Reshaping a helical minibinder against thiol peroxidase

The starting design was a 69-residue helical minibinder, and it had no dependable resting place on its target, a thiol peroxidase from the Terrabacteria group. All structures and binding effects here were computed rather than measured, so read each as a prediction.

Target sequence: MSERTVAFRDTQLRVLGDALQPGDKAPEVELATGFLTKSKLLADTAGKIRLVSVVPSIDTSVCDAQTRRMNQEAANLGERVVVVTVSVDLPMAQKRWCGAAGVEHVLMLSDYLNLDFGKAYGTAVPDLGAEQRSIFVIDADDVIRYVEYVPGIGQHPNYDAALAAVRALL

Starting design: DYMFKVEKMLVELLRLYQKLKFKLSEKKQKKFEKLFIKVEKALENEDTKKFEKYFKILAKVKKFLLKIQ

Structure prediction before any mutation:
Amino acid sequence: MSERTVAFRDTQLRVLGDALQPGDKAPEVELATGFLTKSKLLADTAGKIRLVSVVPSIDTSVCDAQTRRMNQEAANLGERVVVVTVSVDLPMAQKRWCGAAGVEHVLMLSDYLNLDFGKAYGTAVPDLGAEQRSIFVIDADDVIRYVEYVPGIGQHPNYDAALAAVRALL
Amino acid sequence: DYMFKVEKMLVELLRLYQKLKFKLSEKKQKKFEKLFIKVEKALENEDTKKFEKYFKILAKVKKFLLKIQ
Repeated sequence: MSERTVAFRDTQLRVLGDALQPGDKAPEVELATGFLTKSKLLADTAGKIRLVSVVPSIDTSVCDAQTRRMNQEAANLGERVVVVTVSVDLPMAQKRWCGAAGVEHVLMLSDYLNLDFGKAYGTAVPDLGAEQRSIFVIDADDVIRYVEYVPGIGQHPNYDAALAAVRALL
Repeated sequence: DYMFKVEKMLVELLRLYQKLKFKLSEKKQKKFEKLFIKVEKALENEDTKKFEKYFKILAKVKKFLLKIQ
């Protein structure tokens, strides 16, 4: 198996773990909602379609645009869909960003403690201490239905393809 | 700047605490977690009056946790 990488400037950085594929059972992970509070990605969203938006850092321009786009779309996708943003930012940094940005339709979850999401979903980039930009669509039966690992840290994901995958499940 | 120092110390302690919490009595766990919640609240509210005190308290907790590691 070839090693997975992501482009950052003029280099290729190692991405840990195996890439998930459509048809895989989504791994359960705990993510932080505060320093001592946690949410289980799957159990705490049981019965919903999950549009999981993974960003390297919430306060950079591409991550900001990705999260704002997902927040806008979350308002229109209905109650059967939960939109989740995952990043390694501290929970209080995520809360400050949401407050300043007026973002209220996205569930912000933090992987800051141990990169448990990054290890399980194949997004951990150790040389950056961050996640590779990615999108996952997980259906109500906890099955991966769409995945994109964005090949460059500074590149935008394919928003239309991800949203089409969500709508196909409605 | 004590806000930065407190934030950094709290994150460091939470990682260490998660590894070591199974070695602690339930009473000690509740005590540390109550402290961590108070510090988190102070950071969220930018209650600068408390940061030097909390930094010193967190440093003592770190010393204790490193001893039992």

Each mutant was made from the working design, meaning the best binder so far, and compared with it.

The first mutant, carrying F4P and L14K in the binder's first helix, showed a predicted loss in affinity. Neither it nor the starting design could be placed reliably, so contacts could not explain the loss. Proline tends to disrupt helices, and lysine put a charge where a hydrophobic side chain had been, so either could have contributed.

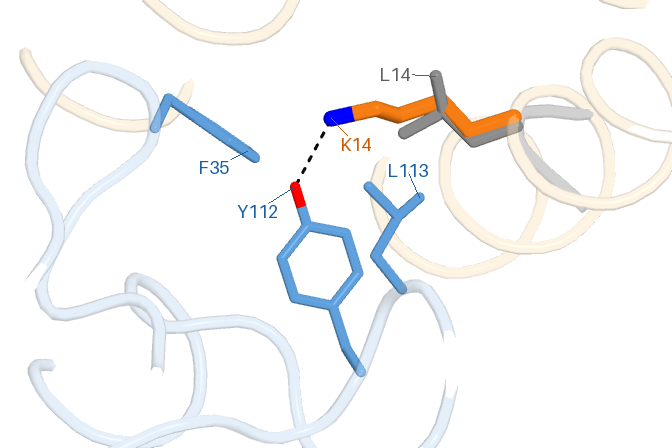
L14K near target F35, Y112 and L113, with the old binder laid onto the new pose, the old side chain gray, the new one orange and target residues blue. The close-ups each come from a single predicted structure, whose polar contacts are dashed; some don't hold up in repeat predictions, and the text doesn't count them.

Adding E40N to the binder's second helix was predicted to make binding weaker. The substitution exchanged a negative carboxylate for a shorter, neutral amide. The binder's placement stayed uncertain, leaving no particular contact to blame.

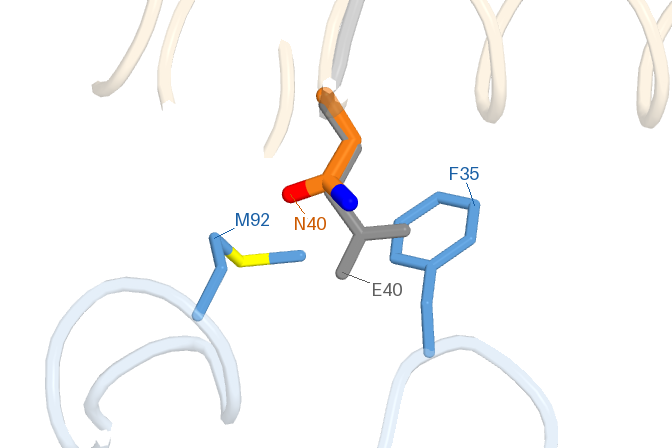
E40N near target F35 and M92, with the old binder laid onto the new pose.

With E40D present, the binder's hold on the target was expected to loosen. Aspartate kept the charge but was one carbon shorter, which suggested that charge alone could not stand in for glutamate. Again there was no settled structure against which to check the idea.

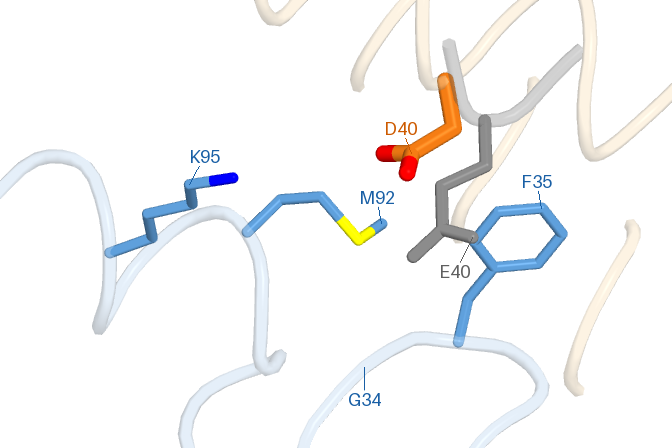
E40D with target G34, F35, M92 and K95.

After L14P and E40F, the binder showed a predicted loss in affinity relative to the working design, still the starting sequence. Proline may have distorted the first helix, while phenylalanine replaced an acid with a bulky ring. Their effects could not be separated, and the binding mode remained unresolved.

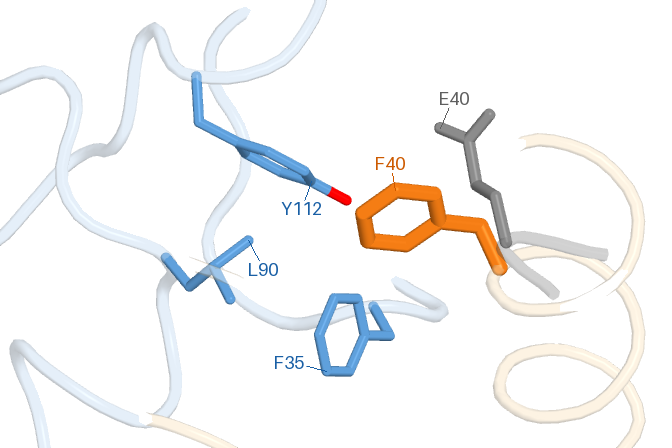
E40F near target F35, L90 and Y112, with the old binder laid onto the new pose.

When the binder underwent L14V and Y17W in its first helix, the complex was predicted to form more readily. A defined arrangement now emerged. Binder V14 rested against F35 and L113, two hydrophobic target loop residues well suited to a nonpolar partner, while binder W17 only grazed target L36. Although valine made the closer contact, neither substitution could be credited alone. Both were carried forward in the new working design.

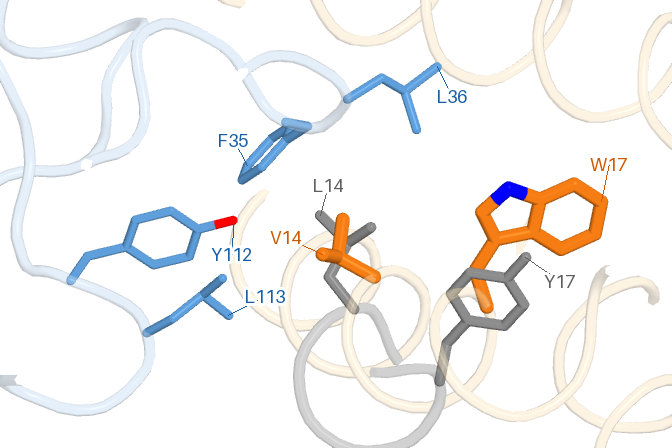
L14V and Y17W with target F35, L36, Y112 and L113.

When I37V and E40N were introduced into the second helix, predicted binding declined. Binder I37 had leaned on target L36, whereas the smaller valine found no lasting partner. Binder N40 kept glutamate's contact with target F35 and the hydrogen bond to its backbone, but no longer reached target G34. Elsewhere, the first helix gained contacts with target M92 and F35, while the second lost others with L36, K95 and R96. The shorter side chains may have let the binder shift at the second helix's expense.

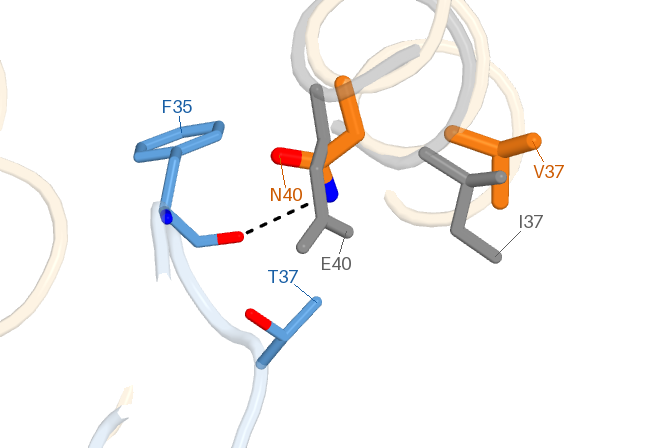
E40N and I37V near target F35 and T37, with the old binder laid onto the new pose.

The mutant with E7L and E40A showed a large computed loss in affinity. In the first helix, binder E7 had touched target L90 and formed a salt bridge with target R96. Binder E40 had lain against target G34 and F35 and hydrogen-bonded to the F35 backbone. Leucine and alanine side chains can make neither polar interaction, and losing both at once plausibly explained why the binder no longer settled into one position.

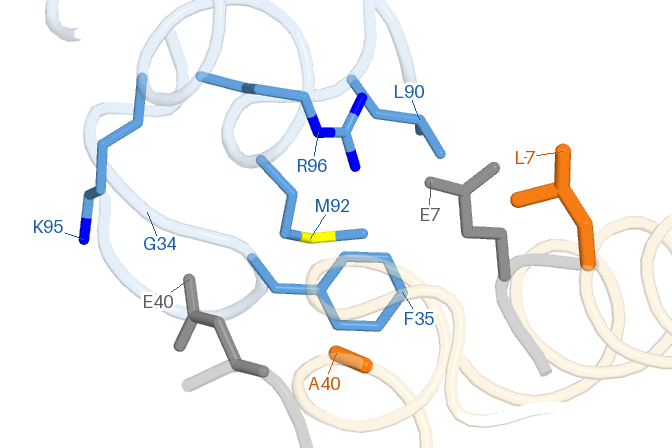
E40A and E7L with target G34, F35, L90, M92, K95 and R96.

Adding E7A and Q18H to the first helix was expected to make binding much weaker. Alanine removed the charge that had paired with target R96, and histidine replaced a glutamine that only brushed target K38 and L113. The mutant had no trustworthy placement. The missing salt bridge was a reasonable suspect, but position 7 had not been changed alone.

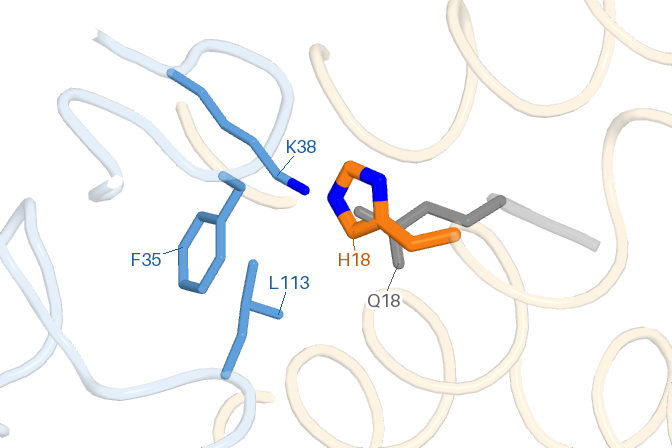
Q18H with target F35, K38 and L113.

With L10R present, the binder's modeled hold loosened sharply. Binder L10, in the first helix, had pressed against target F35, and with arginine the defined arrangement was lost. The likely lesson was that a long, charged side chain, which is costly to take out of water, did not suit this hydrophobic spot.

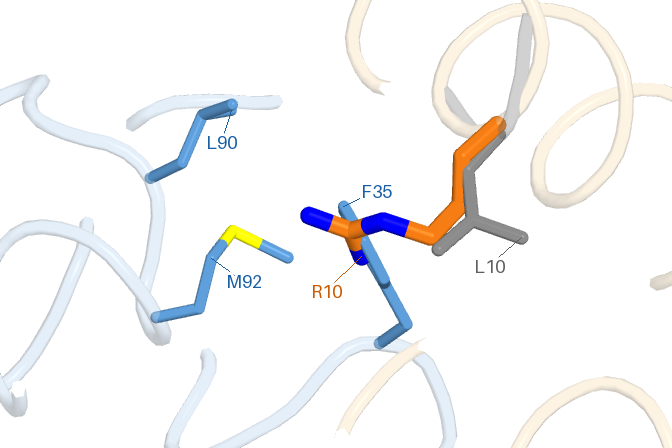
L10R near target F35, L90 and M92, with the mutant laid onto the earlier design's pose.

After W17I, the binder showed a predicted loss in affinity relative to the working design. Tryptophan had made only glancing contact with target L36, yet the isoleucine mutant could not be positioned with confidence. So light a contact did not readily account for the result.

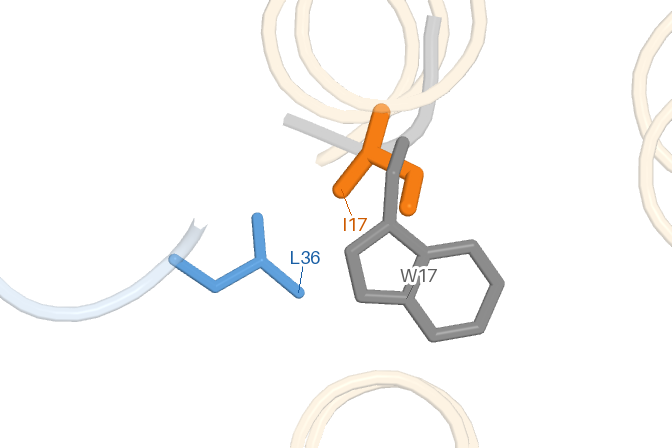
W17I with target L36.

When the binder underwent V14F and W17Y, the complex was predicted to form about as readily as before. Binder F14 lay against target F35 and L36, where valine had met F35 and L113, and binder Y17 made no persistent contact. Binder R15 gained a hydrogen bond to the backbone of target Y112, while binder V11 lost its contact with that residue. These exchanges apparently balanced, so position 14 could accept a larger hydrophobic group, at least alongside Y17. The working design kept V14 and W17.

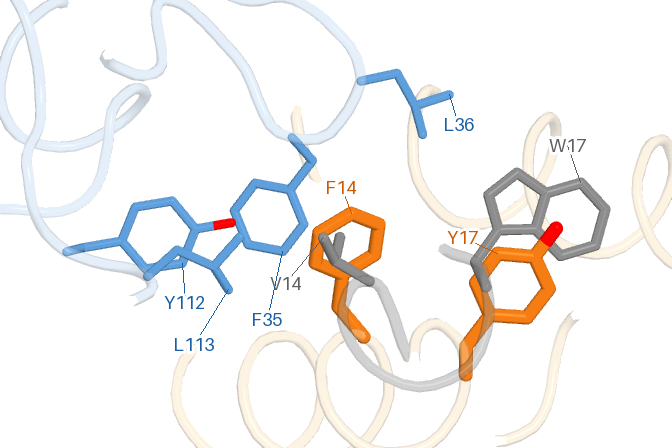
V14F and W17Y with target F35, L36, Y112 and L113.

When L10M was introduced, predicted binding improved greatly. Methionine sat against target F35, as leucine had, and the contact changes appeared elsewhere. Binder L43 now met target F35, binder E44 met target M92, and binder E46 formed a salt bridge with target R96, although binder V11 lost touch with target L90. Methionine is nonpolar like leucine but unbranched and more flexible, so it may have fitted around F35 in a way that seated the second helix and its adjoining loop better. M10 joined the working design.

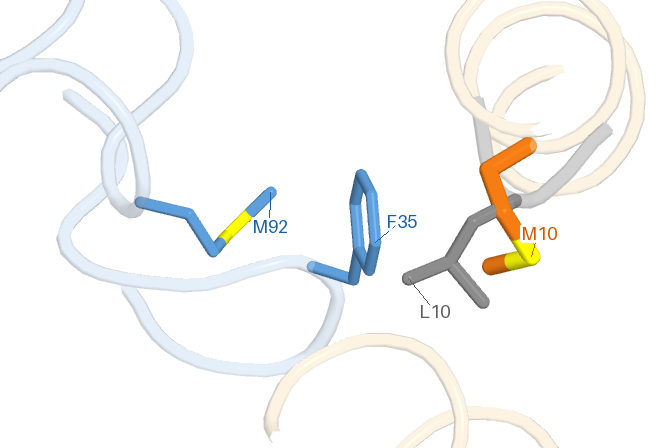
L10M with target F35 and M92.

The Q18E mutant showed essentially no change in computed affinity. Binder Q18 had skimmed target L113 and N114, and glutamate instead formed a salt bridge with target K38. An ion pair at the edge of an interface often gains little over the same charges surrounded by water, which may have been the case here. The substitution was not kept.

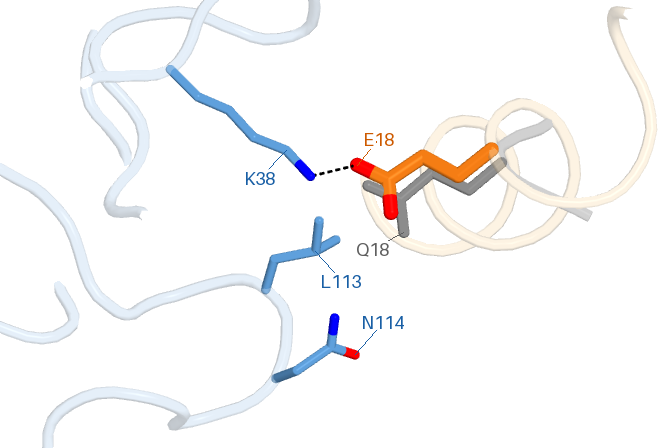
Q18E with target K38, L113 and N114.

Adding W17I, this time to the binder containing M10, was predicted to make binding much weaker. Isoleucine lost tryptophan's faint touch on target L36. Binder M3 and F36 gained contacts with target R96 and F35, respectively, but binder I37 left target L36, binder E44 left target M92, and the salt bridge from binder E46 to target R96 disappeared. Since tyrosine had been tolerated alongside F14, an aromatic ring at position 17 may have helped indirectly, perhaps by keeping the helices aligned.

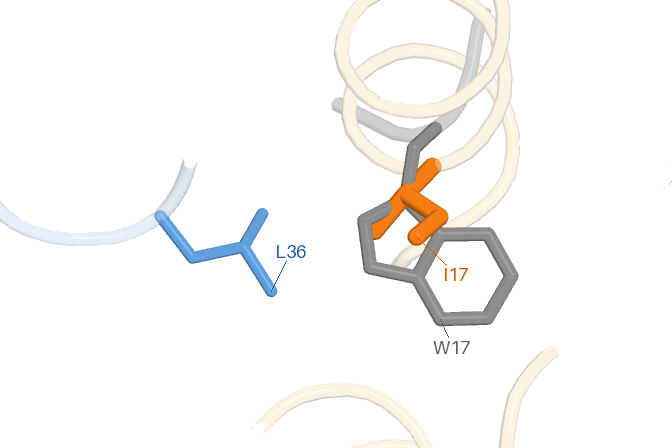
W17I with target L36.

With M9V in the first helix and E44V in the second, the binder's hold was expected to loosen considerably. Position 9 had no regular target contact before or after, and binder V44 still met target M92 and K95. Binder E40 gained a salt bridge with target K95, but binder E46 lost its bridge to target R96 and binder I37 parted from target L36. Valine is less favorable in helices than either residue it replaced, so altered helix geometry was one possible cause, though neither substitution could be singled out.

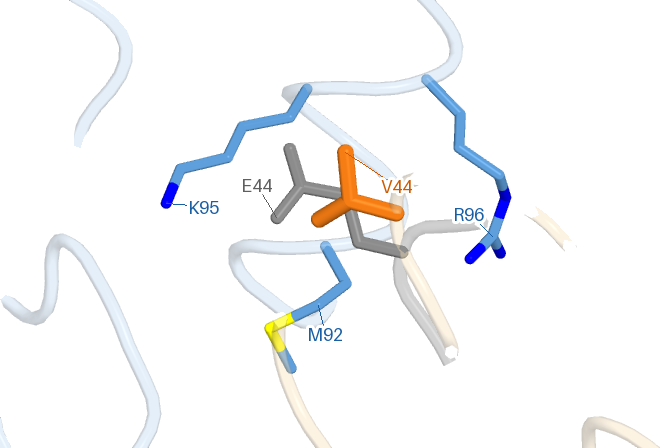
E44V with target M92, K95 and R96.

When E33R was introduced into the second helix, predicted binding declined. Arginine rested on target L36 just as glutamate had, but binder I37, one turn away, lost its own contact with that leucine. The longer, oppositely charged side chain may have disturbed the fit of its neighbor.

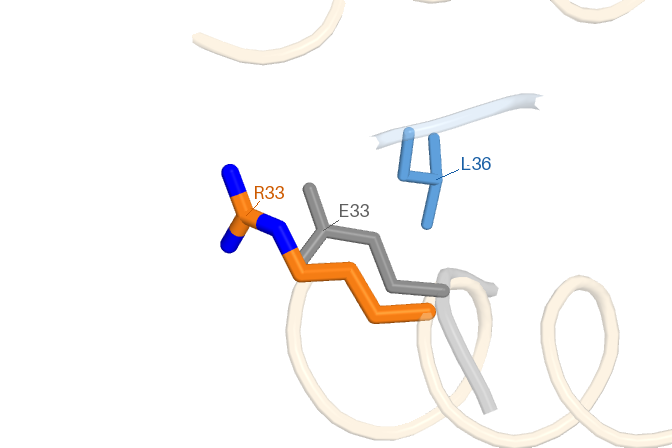
E33R with target L36.

The best design overall carried L10M, L14V and Y17W. It was predicted to bind far better than the starting design, and its interface was modeled with confidence.

Final design: DYMFKVEKMMVELVRLWQKLKFKLSEKKQKKFEKLFIKVEKALENEDTKKFEKYFKILAKVKKFLLKIQ

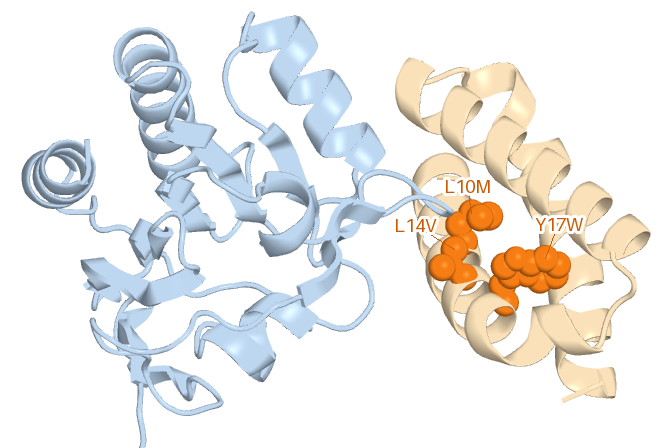
The whole final complex, with the target pale blue, the binder pale orange and the side chains that differ from the start as orange spheres.

Against this target, the predictions favored nonpolar cover for the loop residues F35, L36, Y112 and L113. On the binder's first helix, that meant methionine at position 10 against target F35, a hydrophobic residue at 14 (valine, or phenylalanine when paired with Y17), and V11 against target Y112. An aromatic residue at 17 seemed useful despite making little contact. On the second helix, binder E33, F36 and I37 gathered around target L36, while binder L43 met target F35 and M92.

Around that core, the favored design kept glutamates: binder E40 hydrogen-bonded to the target F35 backbone, E44 lay against target M92 and K95, E46 paired with target R96, and E7 touched target L90. Binder R15 added a hydrogen bond to the target L113 backbone. Several of these roles rested on modeled contacts rather than isolated substitutions. The predictions disfavored arginine at binder positions 10 and 33, isoleucine at 17 and shorter side chains at 40, along with paired substitutions that put proline in the first helix or removed E7, I37 or E44.